Nanobody substitutions against an HTH cro/C1-type protein

The surface this nanobody covers combines helices, strands and loops, with hydrophobic side chains lying among charged ones. It belongs to an HTH cro/C1-type domain-containing protein from Lachnospiraceae. Every structure here is predicted, and every binding outcome is inferred from those models without measurement.

Target sequence: MIYYGRLFELMKLQGKNTTHIREEKIIGQETLRKLKLGTGIIEIYDYKNPKTGIVEKKQREISVDTKSIESLCTWLNCQPNEIMEVIPNTWKNADRLCEVLKCSSEELPSRVSMESKEDE

Starting nanobody: QVKLEESGGGSVQAGGSLRLSCAASGHTSSYQFFGWFRQVPGKEREGVARIVVIPGVRWYADSVRDRFTISQDNAKNTVYLQMNSLKLEDTAIYYCTLFEPTSARRARFRMVWGQGTQVTVSS

Backbone model:
Amino acid sequence: MIYYGRLFELMKLQGKNTTHIREEKIIGQETLRKLKLGTGIIEIYDYKNPKTGIVEKKQREISVDTKSIESLCTWLNCQPNEIMEVIPNTWKNADRLCEVLKCSSEELPSRVSMESKEDE
Amino acid sequence: QVKLEESGGGSVQAGGSLRLSCAASGHTSSYQFFGWFRQVPGKEREGVARIVVIPGVRWYADSVRDRFTISQDNAKNTVYLQMNSLKLEDTAIYYCTLFEPTSARRARFRMVWGQGTQVTVSS
Repeated sequence: MIYYGRLFELMKLQGKNTTHIREEKIIGQETLRKLKLGTGIIEIYDYKNPKTGIVEKKQREISVDTKSIESLCTWLNCQPNEIMEVIPNTWKNADRLCEVLKCSSEELPSRVSMESKEDE
Repeated sequence: QVKLEESGGGSVQAGGSLRLSCAASGHTSSYQFFGWFRQVPGKEREGVARIVVIPGVRWYADSVRDRFTISQDNAKNTVYLQMNSLKLEDTAIYYCTLFEPTSARRARFRMVWGQGTQVTVSS
């Protein structure tokens, strides 16, 4: 999923808010609504099976068009990687997760390691 | 500084239930990514579950799907892991983790770990 939390942080640093987006027509209101959810790119929607008429909940990626990204970046004087981050959907491996997120990781406390040694 | 404090670990018979808590204190962001990892001694840490707190998007490892539930209480800055139908293979040290956004562009997040809590499942 893509995380857009940096967009709002960067806006705040520049003294900008969503009212400015609306007034200056930087992006469409539906696109702004999706970005304000803070989910990255997943929304929940109702799907009606056309044969049975049964309604069920489904998830899909939120589509944000590249023109909207361009407009935001032009308005903020930034590059796309300053407002967008890829968050892995699965968190299987901690080192890989930290590599993708470009984060620093703290070493585990020694007491955790001591329990492992006791089992040996 | 952000600190994580786990609680709720212990011993339980197979088929039983436990609820882990992870309380965050210090500076926190409205864009919080919480997760649970577990480690069996001598093995790599493996992801168990994660939640994007806003708007509560969840993921589970296949080995715990339908048995474990991750949830949040934003008012208390606390994330929970409800563990049902526990199995012997669920025995591990469980770690809470949080990604804290940084202002630096190269180090975009700081990964914060709790001290760990032991979960022991016996037959």

Numbering runs sequentially along each chain, without an antibody scheme. Each step modifies the baseline, the best design so far.

What happens with F33E in CDR1 and R105Y in CDR3? The design ranks far worse and cannot be placed reliably on the target. Binder F33 normally rests against target Y3, I87 and W91, while binder R105 forms a salt bridge with target E82. Putting a charge in a hydrophobic patch could be responsible, as could losing the ion pair.

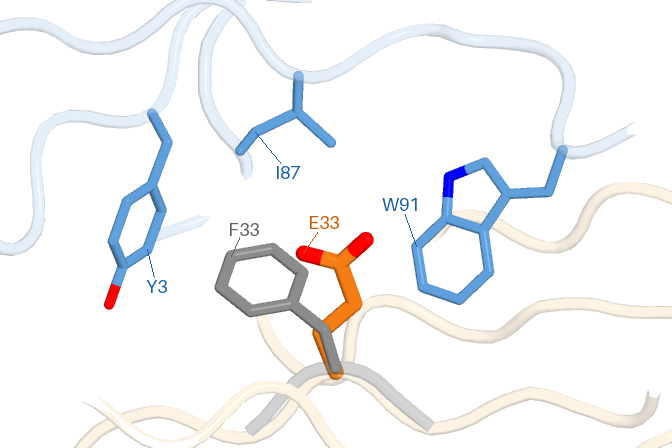
F33E beside target Y3, I87 and W91, with the old side chain gray, the new one orange and target residues blue. Dashes in these pictures mark polar contacts in a single prediction; the text follows the consensus of the predictions, so the two can differ.

How do R50K and P55A, both in CDR2, fare? Predicted binding is greatly reduced, leaving the docking uncertain. In the baseline, binder R50 lies against target W91 and hydrogen-bonds to the target N89 backbone, while binder P55 grazes target L37, G38 and T39. Lysine keeps the charge but may not replace arginine's flat guanidinium group, and alanine may loosen the loop.

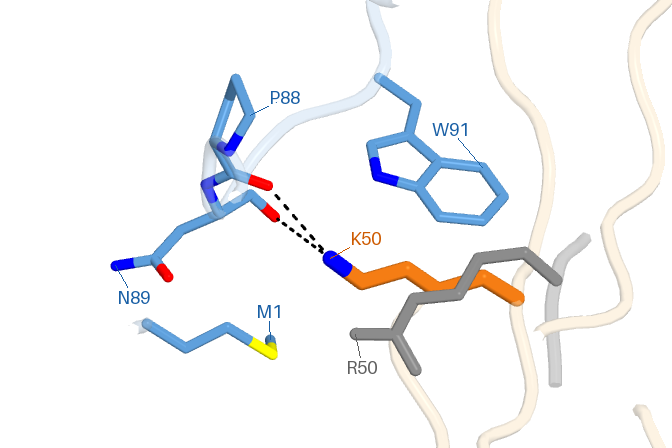
R50K near target M1, P88, N89 and W91.

What follows from R108K and F109E in CDR3? The modelled interaction gets much weaker, and no dependable complex emerges. Binder R108 supplies a salt bridge to target E85 and a hydrogen bond to the target N81 backbone. Binder F109 covers target Y3, E85, I87 and L101. Lysine may miss arginine's bonds, while glutamate would bring acid beside acid.

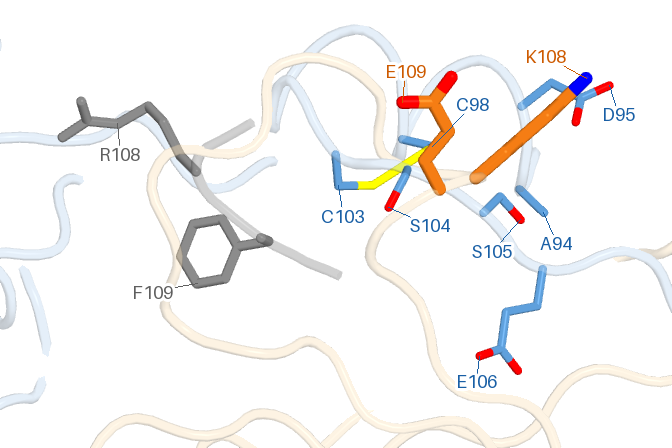
F109E and R108K, with target residues including C98, C103, S104 and E106.

Where do F99S and R108L in CDR3 leave the design? It ranks far worse, without a settled position. Binder F99 sits among target W91, L97, L101 and C103, a hydrophobic patch that small, polar serine probably cannot fill. Leucine also cannot make binder R108's salt bridge to target E85, so either substitution could be costly.

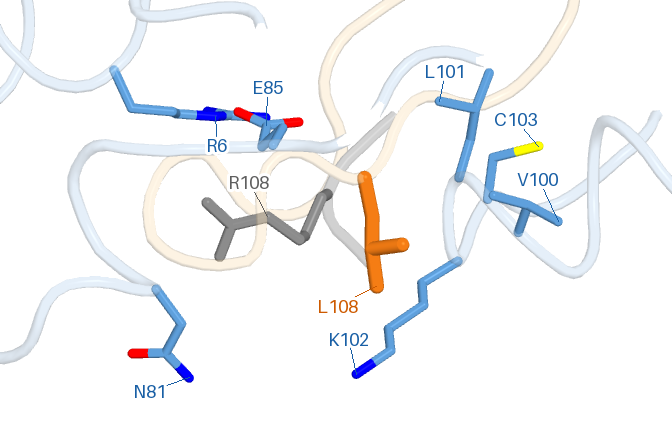
R108L among target residues including R6, N81, E85 and K102.

What is the effect of Y31K in CDR1 with P101A in CDR3? Predicted binding is sharply reduced, and the placement becomes unreliable. Binder Y31 leans on target Y3 and G5, whereas binder P101 only brushes target R6. Lysine removes an aromatic contact and alanine may relax CDR3, but their effects cannot be separated.

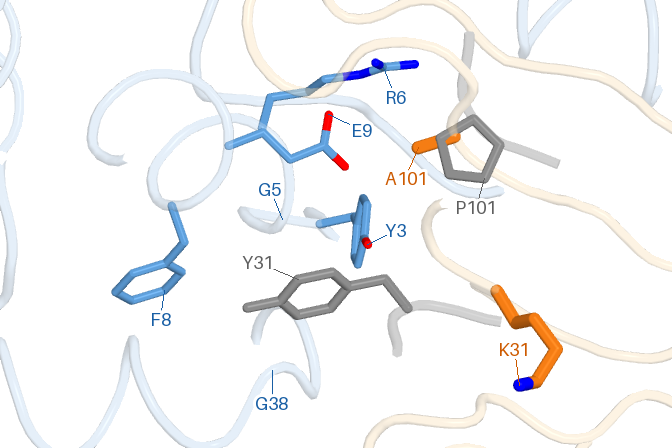
Y31K and P101A near target residues including Y3, G5 and R6.

How does CDR3 respond to T102K and F109V? The modelled interaction is far weaker, with no trustworthy arrangement. Binder T102 bonds through its backbone to target R6, whose charge might repel a lysine. Valine keeps binder position 109 hydrophobic but may be too short to span target Y3, E85, I87 and L101.

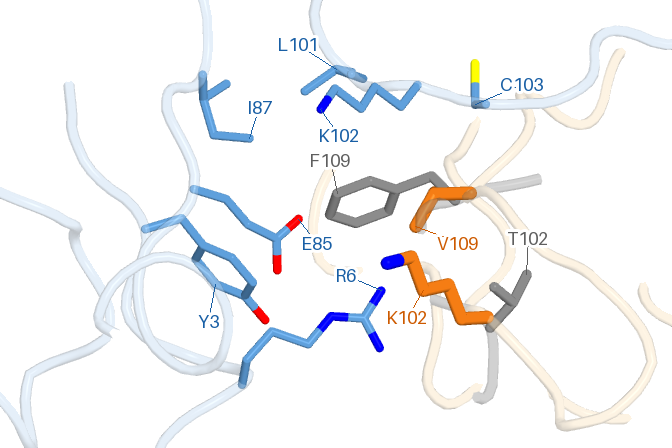
F109V and T102K with target residues including Y3, R6, E85, I87 and L101.

What comes of P55S in CDR2 and P101Q in CDR3? This pair ranks far worse and has no clear binding mode. Binder P55 only skims target L37 to T39, as binder P101 does target R6, so contacts do not explain the result. One or both prolines may help hold a loop in shape.

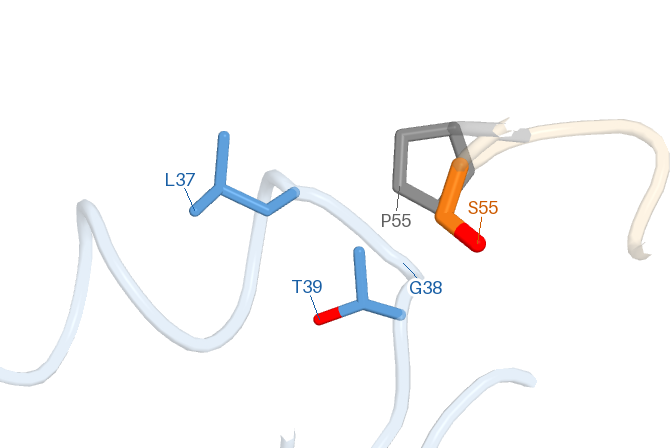
P55S beside target L37, G38 and T39.

What do I54V in CDR2 and R106K in CDR3 bring? Predicted binding is improved, and both enter the baseline. Their own contacts stay faint: binder residue 54 shifts from target L37, G38 and T39 toward T39 and I42, and binder residue 106 still grazes target K102. However, binder V53 now settles against target T39, I41 and I42, while binder F33 loses target W91 and binder F109 loses target Y3. The smaller valine may let CDR2 seat differently, though neither substitution is tested alone.

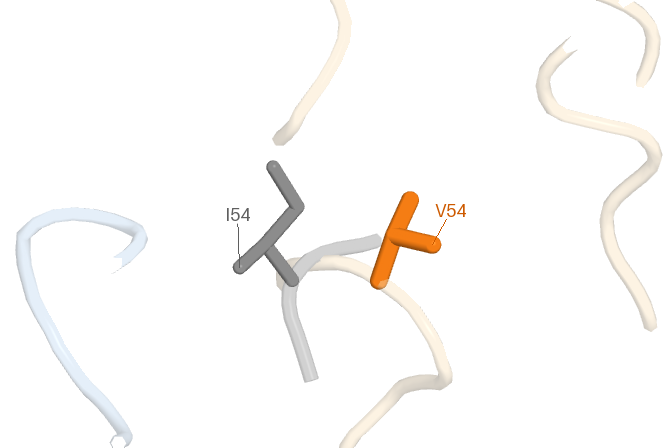
I54V, with no target residue close enough to be drawn.

How does this baseline take V57H in CDR2 and M111Y in CDR3? The modelled interaction gets much weaker, and its geometry is left in doubt. Binder V57 meets target M1, and binder M111 meets target C98. Rigid, more polar rings may fit poorly at these nonpolar contacts.

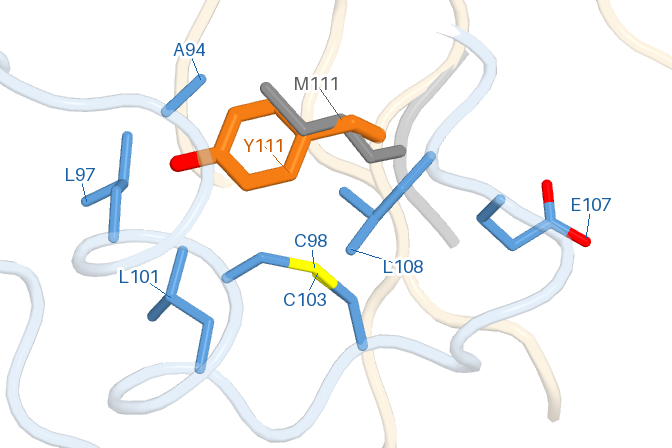
M111Y amid target residues including A94, L97, C98 and L101.

What results from F33G in CDR1 with R110K in CDR3? The variant ranks far worse, with no convincing fit. Glycine removes the binder ring that now touches target Y3, I41 and I87. Binder R110 has no consistent partner and lysine preserves its charge, so the missing ring is the likelier cause, though unproven.

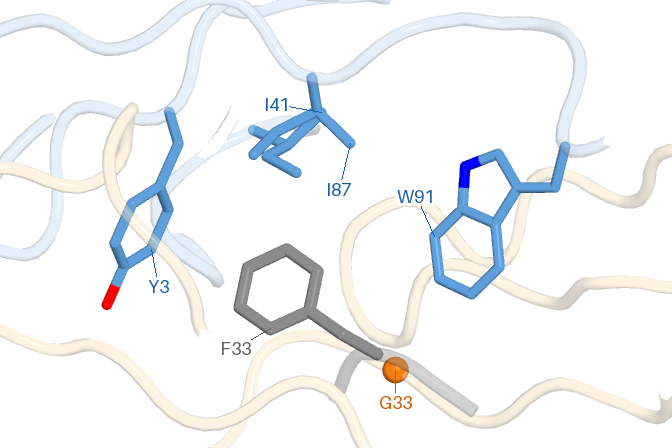
F33G facing target Y3, I41, I87 and W91.

What about F33M in CDR1 with R50P in CDR2? Predicted binding is heavily reduced, and the complex is poorly defined. Methionine is hydrophobic but lacks the flat face that binder F33 offers target Y3, I41 and I87. Proline cannot reproduce binder R50's hydrogen bond to target N89 or its reach along target W91, and may distort the backbone.

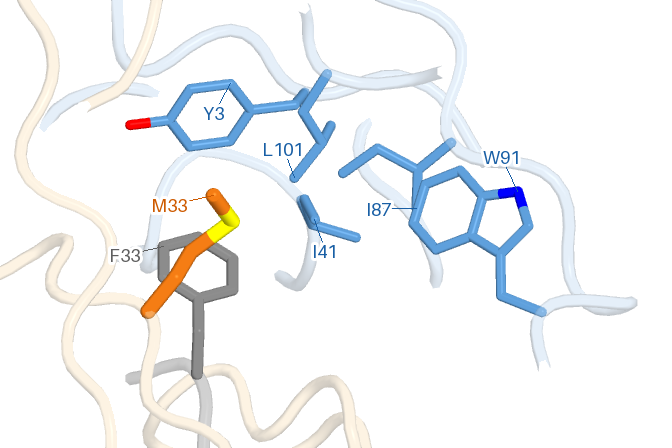
F33M beside target Y3, I41, I87, W91 and L101.

How do Q32F in CDR1 and R110S in CDR3 compare with the baseline? They rank far worse, although a complex is still modelled. Binder Q32's hydrogen bond to the target T39 backbone disappears, phenylalanine finds no lasting partner, and binder S110 merely brushes target C103. Binder V53 also loses target T39 and I41, binder F33 trades target Y3 for W91, and binder F109 regains target Y3. A looser hold around target T39 may explain the decline.

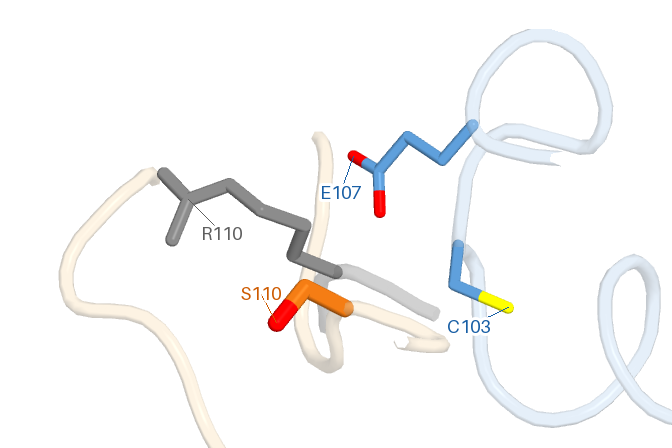
R110S near target C103 and E107.

What changes with V53S in CDR2 and R110T in CDR3? The modelled interaction gets stronger, and both substitutions are carried forward. Binder S53 keeps valine's contacts with target T39, I41 and I42 and adds a hydrogen bond to that threonine. Binder T110 rests against target E106, whereas arginine had no steady partner. Small hydroxyl-bearing side chains seem to fit here, but either could account for the gain.

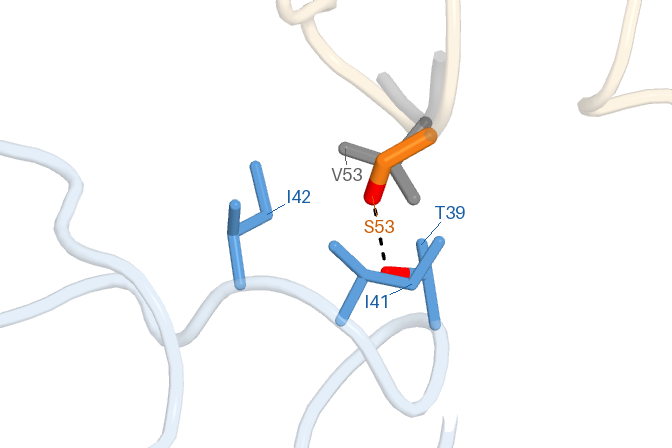
V53S with target T39, I41 and I42.

Where do V52L in CDR2 and F109K in CDR3 lead? The design ranks far worse and cannot be docked with confidence. Binder V52 nestles against target M1 and W91, where leucine may be crowded. At binder position 109, lysine could complement target E85, but probably suits target I87, L101 and C103 less well than phenylalanine does.

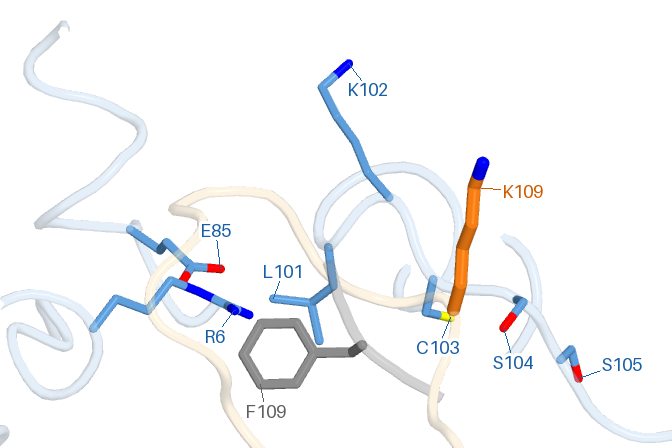
F109K near target residues including E85, L101, C103 and S104.

What happens when CDR3 takes A107E and M111Y? Predicted binding is much reduced, with no reliable orientation. Binder A107 only skirts target K102 and S104, while binder M111 touches target C98 and makes backbone hydrogen bonds with target S104 and E106. Tyrosine has now fared badly with two different partners, suggesting that its bulk disturbs this close fit.

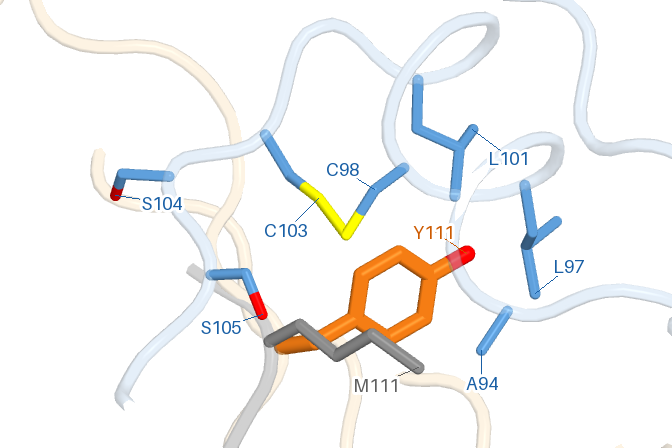
M111Y beside target residues including C98, L101, C103 and S104.

How do S103P and T110D in CDR3 turn out? The modelled interaction gets far weaker, leaving no credible placement. Binder S103 has only glancing contact with target R6, but proline could bend the loop. Aspartate replaces binder T110 beside target E106, where like charges may repel.

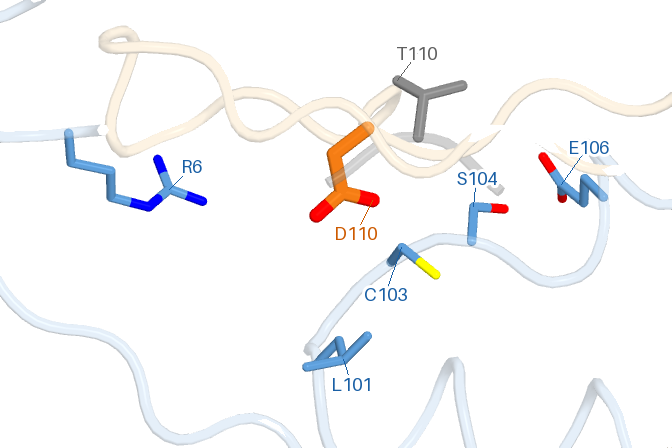
T110D with target R6, L101, C103, S104 and E106.

The best design carries I54V, R106K, V53S and R110T. It ranks far better than the start, and its predicted interface is moderately confident.

Final nanobody: QVKLEESGGGSVQAGGSLRLSCAASGHTSSYQFFGWFRQVPGKEREGVARIVSVPGVRWYADSVRDRFTISQDNAKNTVYLQMNSLKLEDTAIYYCTLFEPTSARKARFTMVWGQGTQVTVSS

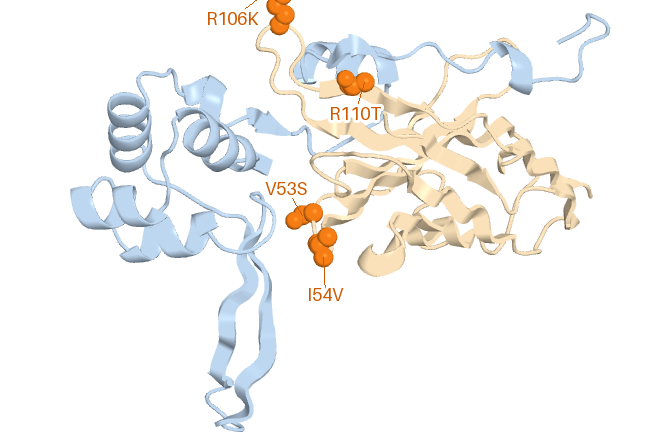
The final complex, with the target pale blue, the binder pale orange and side chains that differ from the start as orange spheres.

The predictions favor a binder that meets this target's hydrophobic patches with aromatic rings: F33 against target Y3, I41 and I87, F99 against target W91, L97 and L101, and F109 against target I87 and L101. Binder F37, W59 and W113 add contacts around target W91 and A94, though they are never varied. Arginine is favored at binder position 50, for target N89 and W91, and at 108, for target E85. Binder F109 and M111 also pair their backbones with target S104.

Around this core, the models prefer binder Q32 and S53 hydrogen-bonding to target T39, compact valines at binder positions 52, 54 and 57, and neutral binder T110 beside target E106. Because substitutions always come in pairs, each preference is an inference. On the binder, the predictions argue against charging or shrinking the core aromatics, replacing R50 or R108, removing P55 or P101, and placing tyrosine at 111 or an acid at 110.